Student: The target is an inner membrane protein from Enterobacterales, with this sequence: MPLIPLREVAGWEHDLHAAMNNIQDEIDLVGESAASIDAYAATDPAECFAVLSEYFFSAPELFAPRFPALWQRFCHFYRQDPLARRRENGLQDEGDRRIVH

The starting nanobody, numbered sequentially like the target, is: EVQLVESGGGLVQPGGSLRLSCAASGSISPILVMAWYRQAPGKGRELVAGINIIGKTNYADSVKGRFTISRDNAKNTLYLQMNSLRPEDTAVYYCAFLFLDPITMPTDTYWGQGTLVTVSS

Computed backbone of the complex, before any changes:
Amino acid sequence: MPLIPLREVAGWEHDLHAAMNNIQDEIDLVGESAASIDAYAATDPAECFAVLSEYFFSAPELFAPRFPALWQRFCHFYRQDPLARRRENGLQDEGDRRIVH
Amino acid sequence: EVQLVESGGGLVQPGGSLRLSCAASGSISPILVMAWYRQAPGKGRELVAGINIIGKTNYADSVKGRFTISRDNAKNTLYLQMNSLRPEDTAVYYCAFLFLDPITMPTDTYWGQGTLVTVSS
């Protein structure tokens, strides 16, 4: 895990473990091929942080609504809000793939 | 309280087709994934197909190329088009929806009551 103040470590670990469990529940129900977040995120808190960092920048619409407490922690850690920037550009990354056969 | 209602099951001959539907009522939370499971008599429950909120899918090997899962996010409705049906597809088919509570982050899985599909000559 990255450098986090010692007094904040317990809160980060709690929120990362909750996200890991949430991601694992998705995988358990539909398998990795249909999971929206990379299964490596469910292995430990450091991998969860690393994978969610990729989504924070590349696909914030899959992260922020799903993990709002972690989203706030990530915005503070990285000192930016990628979802707000995406909304200002008038685009959501929904694409034409919302309904698939 | 969320309720899932399946429809579309029935009796069909081998080689026939059926379309299953599953609609959710009463939910305002996002549905992360939807899935069809089936359970044949005397066997365990198995995943048939799953689909996530952006349309990525997973199929059991036994149904690939014959079954197509789809979802309508606006209607919170899940579909399974079942073609080229075989006797081994005979089972009770269940839909399952994984809901997100974004405030506390726990997930809840809700299951339908099941709809019987019988494939018999």
């Amino acid at each position: 895990m990255p450098l986090i103040p010692l007094r904040e470590v317990a809160g980060w670990e709690h929120d990362l473990h909750a996200a890991m469990n949430n991601i694992q529940d998705e995988i358990d129900l539909v398998g990795e091929s249909a999971a929206s977040i990379d299964a490596y995120a469910a292995t430990d808190p450091a991998e969860c942080f690393a994978v969610l960092s990729e989504y924070f920048f590349s696909a914030p619409e899959l992260f922020a609504p799903r993990f709002p407490a972690l989203w706030q922690r990530f915005c503070h850690f990285y000192r930016q809000d990628p979802l707000a920037r995406r909304r200002e550009n008038g685009l959501q990354d929904e694409g034409d793939r919302r309904i698939v056969h | 309280e969320v309720q899932l209602v399946e429809s579309g099951g029935g009796l069909v001959q081998p080689g026939g087709s059926l379309r299953l539907s599953c609609a959710a009522s009463g939910s305002i939370s996002p549905i992360l994934v939807m899935a069809w499971y089936r359970q044949a008599p005397g066997k365990g429950r198995e995943l048939v197909a799953g689909i996530n909120i952006i349309g990525k899918t997973n199929y059991a090997d036994s149904v690939k190329g014959r079954f197509t899962i789809s979802r309508d996010n606006a209607k919170n409705t899940l579909y399974l088009q079942m073609n080229s049906l075989r006797p081994e597809d005979t089972a009770v088919y269940y839909c399952a929806f994984l809901f997100l509570d974004p405030i506390t982050m726990p997930t809840d899985t809700y299951w339908g009551q099941g709809t019987l599909v019988t494939v018999s000559s």

Tutor: All structures and effects on binding here are computed estimates, and none has been tested by experiment.

Student: What does V33Y/A35L/G50M do to the nanobody in the first round?

Tutor: Predicted binding is far weaker than for the starting design, which remains the reference. Binder V33 in CDR1 rests against target E26, L29 and V30, while binder A35 and G50 graze the patch around V30. The variant has no reliable placement, so crowding by the three larger side chains is only an inference.

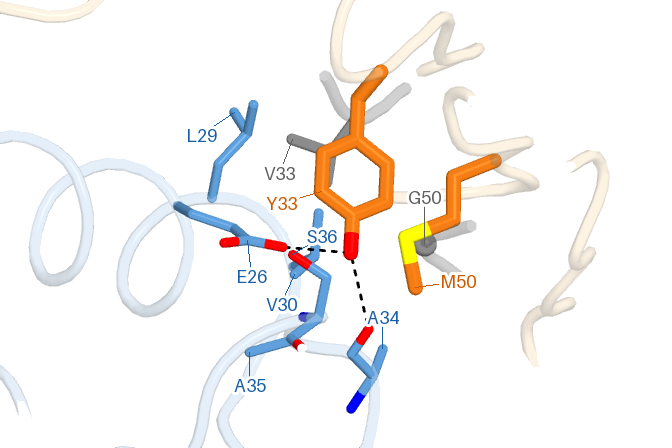
V33Y and G50M near target E26, L29, V30 and A34, with old side chains gray, new ones orange and target residues blue. The close-ups each come from a single predicted structure, whose polar contacts are dashed; only those that persist from model to model count as bonds in the text.

Student: What about I53L/I54T in CDR2?

Tutor: It comes out about level in the prediction, so the reference stays. Binder I54 brushes target L62; afterward L53 does so instead, and T54 has no lasting contact. Binder V33 also loses its packing on target L29. Trading one marginal contact for another seems to matter little.

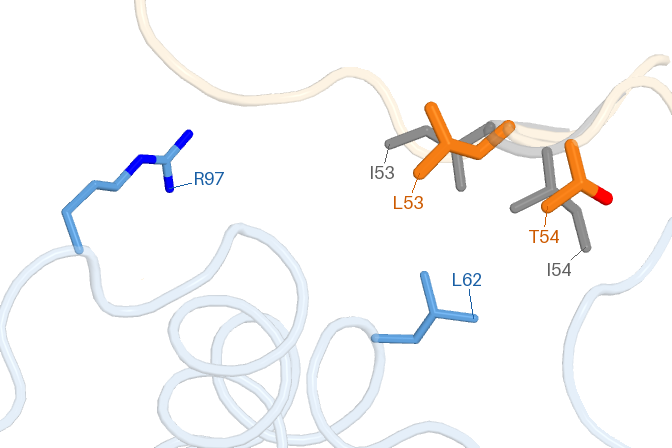
I53L and I54T with target L62 and R97.

Student: How does V33I/T57A/L100F fare?

Tutor: It falls far behind in the prediction. Binder I33 keeps target E26 and L29 but loses V30, A57 gives up faint contacts, and F100 meets target R66 as leucine does. The nanobody shifts, and its N52 and N58 lose hydrogen bonds to the target backbone at A34 and V30. Those losses may outweigh new packing by binder I54 on target E61 and L62.

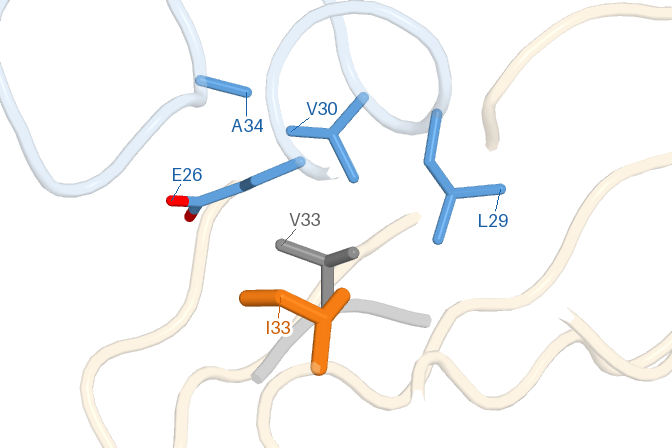
V33I beside target E26, L29, V30 and A34.

Student: And V33M/G55F/T109F?

Tutor: The modelled interaction gets much weaker, with no dependable pose to inspect. In the reference, binder V33 and T109 both lie against target L29, while binder G55 has no regular partner. Extra bulk around that leucine may fit badly, but no single mutation can be blamed.

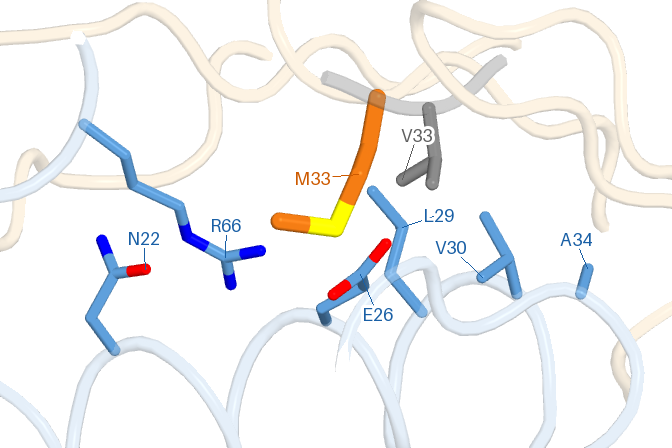
V33M with target E26, L29 and V30.

Student: What happens with N52E/I53V/P102N?

Tutor: Predicted binding is much weaker, and the nanobody's position becomes uncertain. In the reference, binder N52 hydrogen-bonds to the backbone of target A34, and binder P102 rests on target P68. Glutamate lacks asparagine's hydrogen-bond donor and would bring negative charge near target E26, which could contribute.

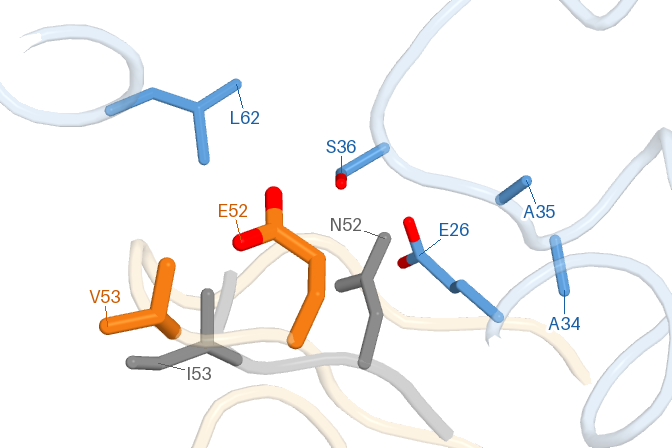
N52E and I53V with target E26, A34 and L62.

Student: Where does N52Y/T107E land?

Tutor: Far behind in the prediction, without a trustworthy pose. Both mutations replace hydrogen-bonding residues: binder N52 pairs with the backbone of target A34, and binder T107 with target D25. Tyrosine may be too large for the first site, and glutamate may repel the aspartate at the second.

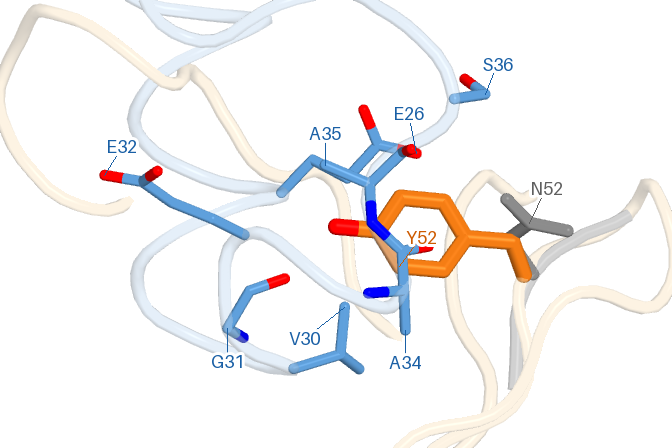
N52Y laid onto the earlier design's pose, near target E26, V30 and A34.

Student: What does K56Y/N58L/L100Y change?

Tutor: The modelled interaction gets weaker, and the pose moves. Binder L58 contacts target A34 but cannot make asparagine's hydrogen bond to the backbone of target V30. Binder Y56 trades light contacts around target A34 for others at D96 and R97. Binder Y100 keeps target R66 and adds a hydrogen bond to the P65 backbone, apparently too little compensation.

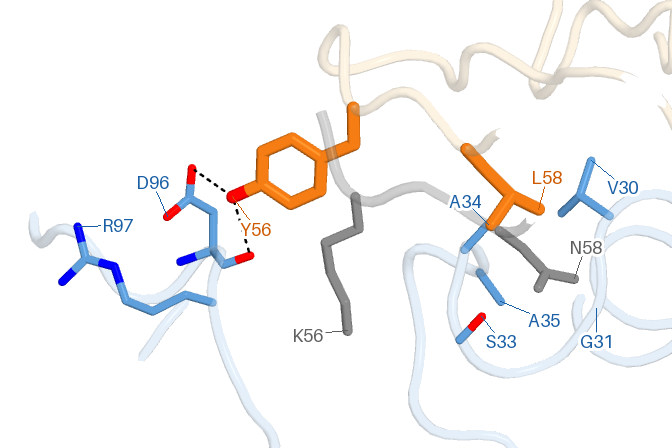
N58L and K56Y with target V30, A34, D96 and R97.

Student: How about G55A/L100I/P102I?

Tutor: Predicted binding is essentially unchanged, and the reference stands. Binder position 55 still has no stable contact, and I102 sits against target P68 as proline does. Binder I100 only skims target N22 and R66, where leucine packs against R66. These CDR3 positions seem to tolerate some nonpolar exchanges.

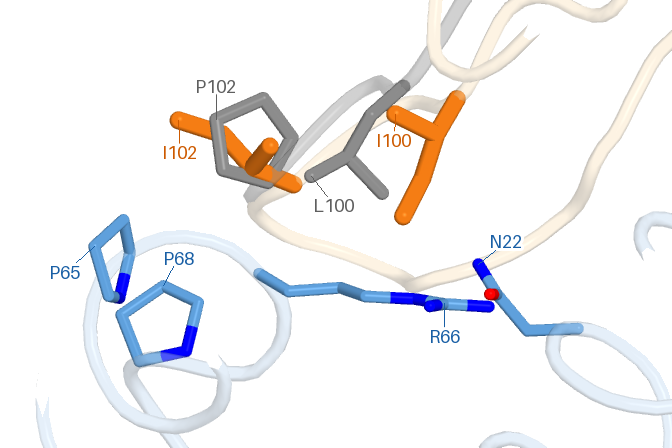
P102I and L100I with target N22, P65, R66 and P68.

Student: What comes of V33A/T107K?

Tutor: It comes out ahead in the prediction and becomes the reference. Binder A33 only grazes the residues that valine packs against, and K107 loses threonine's contacts with target N22 and D25. Meanwhile, binder A35 settles against target L29, binder K56 hydrogen-bonds to the backbone of target A35, and binder L100 reaches target P65. Packing of binder M105 on target F67 and binder W111 on target L29 is lost. A smaller residue at 33 may let its neighbors seat better, though the round does not isolate it.

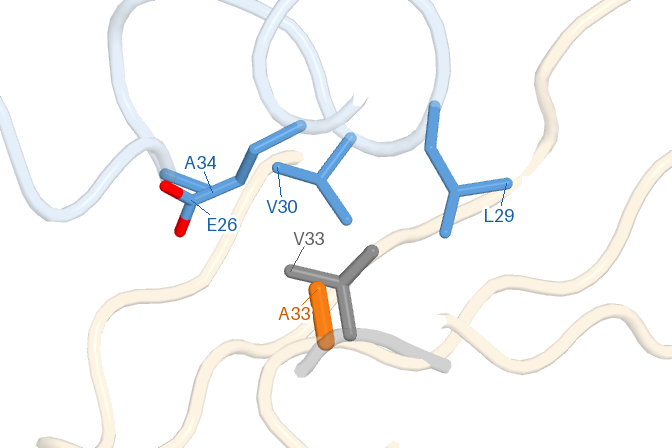
V33A beside target E26, L29, V30 and A34.

Student: From that reference, what does G50Y/I51Y/L100K do?

Tutor: It makes predicted binding far weaker and leaves no convincing placement. Binder G50 and I51 lie at the edge of target V30, perhaps without room for rings. Binder L100 rests on target P65 and R66, where lysine would put a positive charge beside arginine.

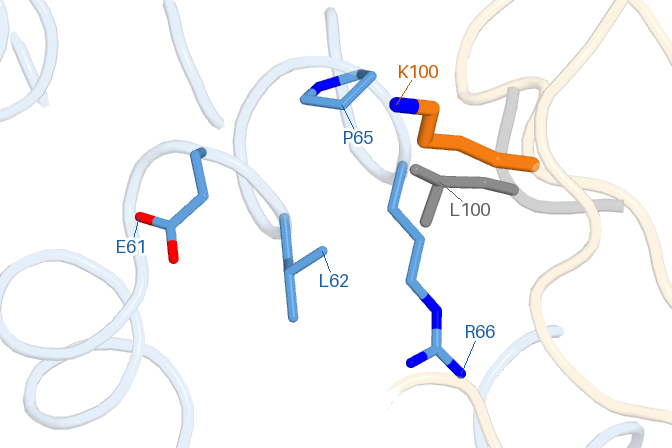
L100K laid onto the earlier design's pose, near target P65 and R66.

Student: And the pair A35F/G50F?

Tutor: That pair ends up far behind in the prediction, with its contacts unresolved. In the reference, binder A35 meets target L29, and binder G50 just reaches target V30 and A34. Phenylalanine suits such nonpolar partners chemically, so lack of space is the likelier problem.

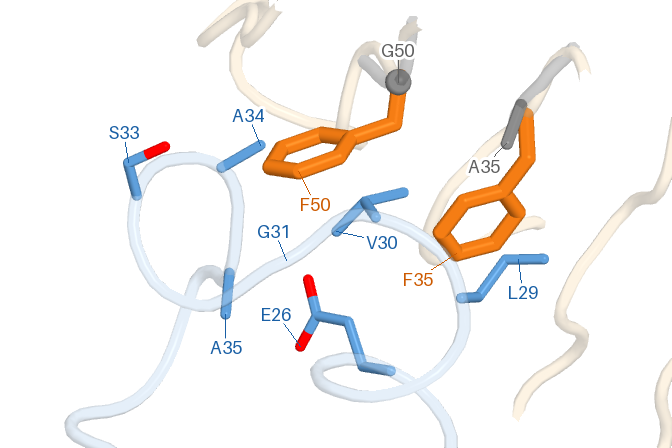
A35F and G50F laid onto the earlier design's pose, near target L29, V30 and A34.

Student: What is the result of A35L/N58R?

Tutor: A much weaker modelled interaction, again with no reliable pose. Leucine may crowd target L29 where alanine fits. Binder N58 hydrogen-bonds to target S33 and the V30 backbone; arginine also donates hydrogen bonds, but may be too long to reproduce that geometry.

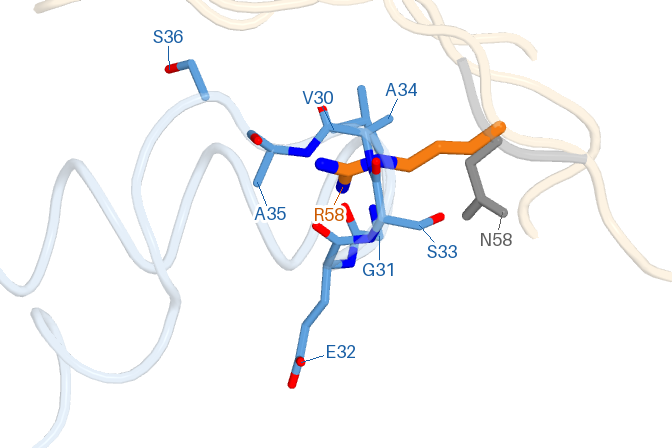
N58R laid onto the earlier design's pose, near target V30 and S33.

Student: How does I31V/I51T compare?

Tutor: Predicted binding is stronger, and both mutations enter the reference. Binder position 31 has no persistent contact before or after, and position 51 still only brushes target V30. Binder N52 gains a hydrogen bond to target E26 but stops packing on A34. Binder I54 picks up target S36, while binder K56 loses its hydrogen bond. The mutated residues' own contacts do not explain the gain.

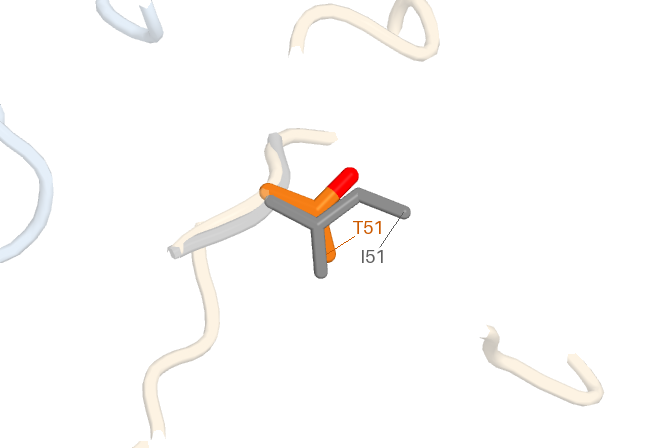
I51T, with no target residue close enough to be drawn.

Student: What about T51I/P106R/K107T?

Tutor: The modelled interaction gets stronger, making this the reference. Two mutations restore starting residues: binder T107 again contacts target N22 and hydrogen-bonds to D25, while binder I51 remains marginal. Binder R106, like proline, has no steady partner. In CDR2, K56 regains its backbone partner, I54 meets target L62, and N52 trades target E26 for A34. Threonine's short hydroxyl side chain plausibly helps, but the credit cannot be divided.

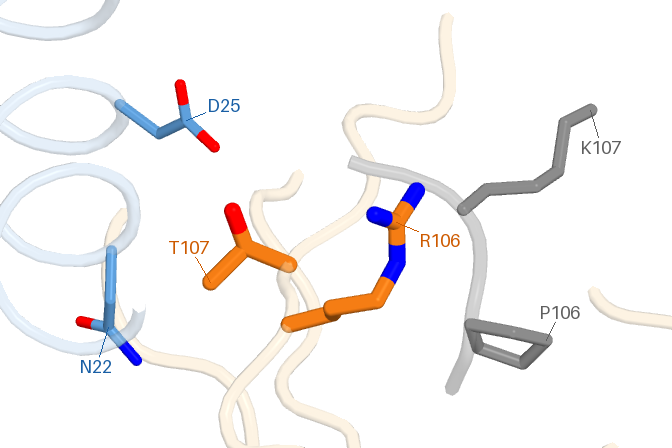
K107T and P106R near target N22 and D25, with the old binder laid onto the new pose.

Student: Where does L32I/L98F come out?

Tutor: Far behind in the prediction. Binder I32 keeps target R66 and adds E26, and binder F98 keeps target D25 and E26 and adds L29. However, binder A35 loses that leucine, and binder K56 and N58 lose hydrogen bonds to target A35 and S33. The ring may gain its contact by displacing better-fitting neighbors.

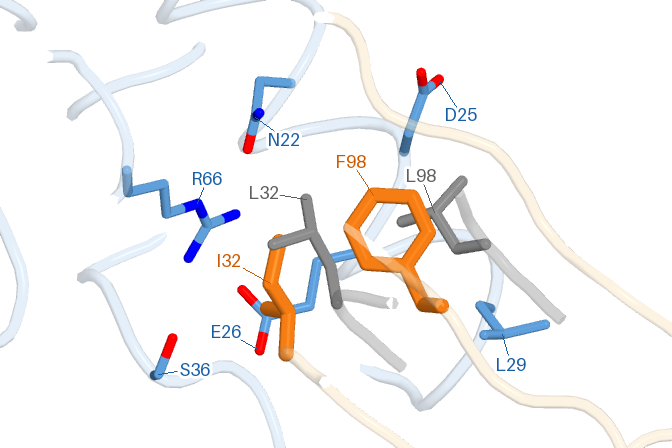
L98F and L32I with target D25, E26, L29 and R66.

Student: What follows from N58Y/P102H?

Tutor: Weaker predicted binding. Binder Y58 merely skims target V30, S33 and A34, without asparagine's hydrogen bonds. Binder H102 stays as peripheral as proline, and binder M105 loses target P68 and A69. As with leucine and arginine at 58, the result suggests that a compact amide fits better.

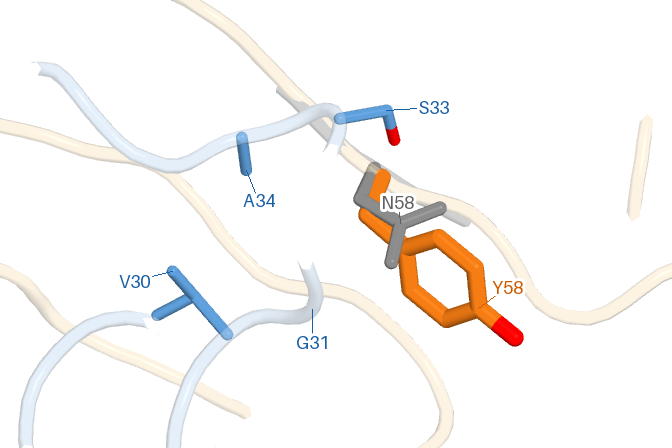
N58Y beside target V30, G31, S33 and A34.

Student: And I51L/L98Y?

Tutor: The modelled interaction gets far weaker. Binder L51 remains at the fringe of target V30. Binder Y98 keeps target D25 and E26 and hydrogen-bonds to the N22 backbone, but binder M105 loses its own backbone bond to N22 and its packing on target D15 and F67. Both aromatic replacements at 98 thus accompany losses elsewhere, hinting at a size limit.

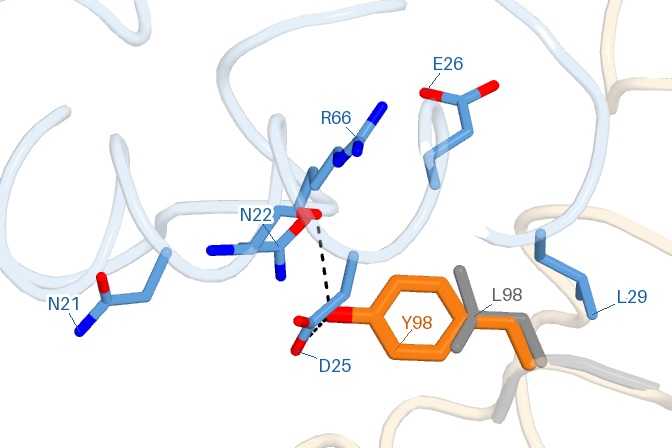
L98Y with target N22, D25, E26 and L29.

Student: How does L100Y/T107R do?

Tutor: It comes out behind in the prediction. Binder R107 replaces the hydrogen bond to target D25 with a salt bridge, and binder Y100 contacts target N22 as well as R66. Yet binder M105 loses target D15 and its backbone bond to N22, and binder I54 loses target L62. A favorable charge pair may not repay that disturbance.

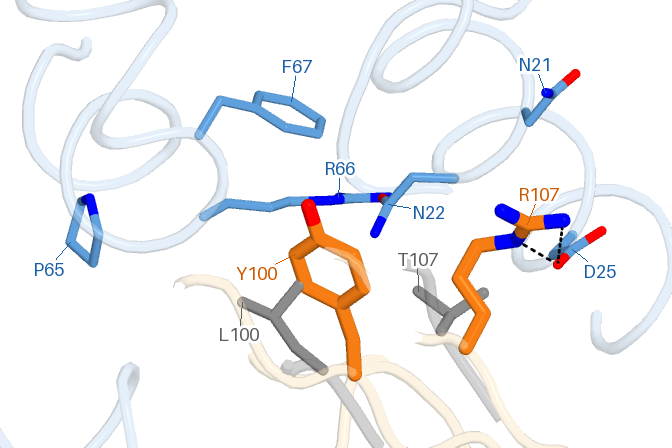
T107R and L100Y with target N21, N22, D25 and R66.

Student: What does I54L/T109V do?

Tutor: Predicted binding stays about the same, and neither mutation is kept. Binder L54 gives up isoleucine's packing on target L62 for a light touch on S36. Binder V109 grazes target L29 just as the similarly sized threonine does. Neither that L62 contact nor the hydroxyl appears essential.

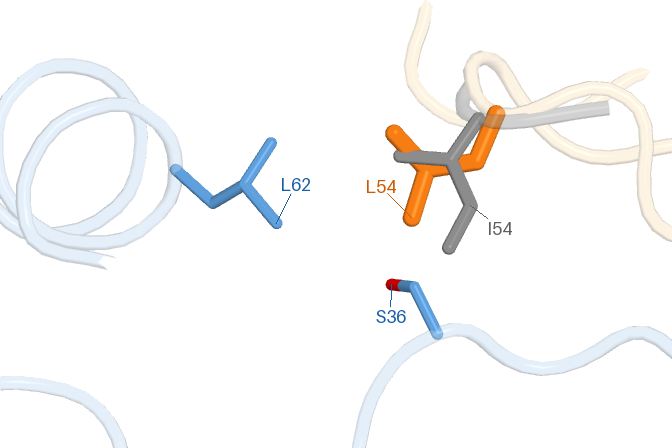
I54L with target S36 and L62.

Student: Which design is best overall?

Tutor: The reference from the T51I/P106R/K107T round, whose predicted binding is far stronger than the starting design's. Its net mutations are I31V/V33A/P106R, and its interface is modelled with confidence. The sequence is: EVQLVESGGGLVQPGGSLRLSCAASGSISPVLAMAWYRQAPGKGRELVAGINIIGKTNYADSVKGRFTISRDNAKNTLYLQMNSLRPEDTAVYYCAFLFLDPITMRTDTYWGQGTLVTVSS

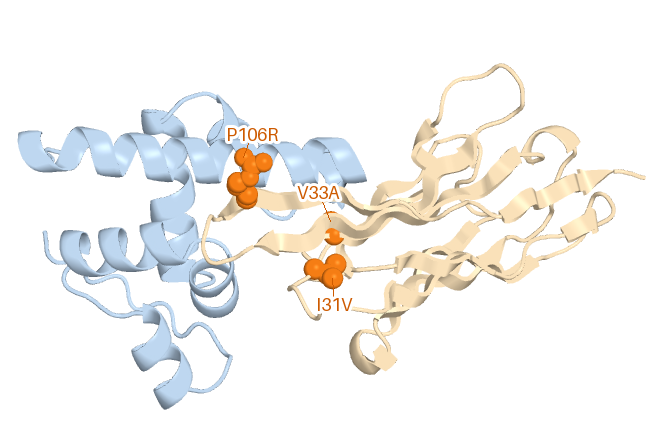
The whole final complex, with the target pale blue, the binder pale orange and the side chains of I31V/V33A/P106R as orange spheres.

Student: So what does this target want from a binder?

Tutor: The predictions favor a close nonpolar fit around target L29 and V30, supplied by binder A35 and framework residues Y37, L47 and W111, with Y37 also bonding to the target backbone. Nearby they favor small residues: alanine at binder positions 33 and 35, and glycine at 50. In CDR2, the short amides N52 and N58, joined by K56, hydrogen-bond to the target backbone between V30 and A35.

In CDR3, they favor leucine at 98 against target D25 and E26, and threonine at 107 bonding to D25. Binder M105 spans target D15, F67, P68 and A69 while its backbone bonds to N22, and binder L32 and L100 cover target R66.

The predictions disfavor enlarging binder positions 33, 35 or 50, replacing either of those asparagines, or placing a ring at 98 or 100. Because every round combines mutations, these are inferred patterns. Across them, a bulky side chain's new contacts tend not to make up for the existing ones that are lost.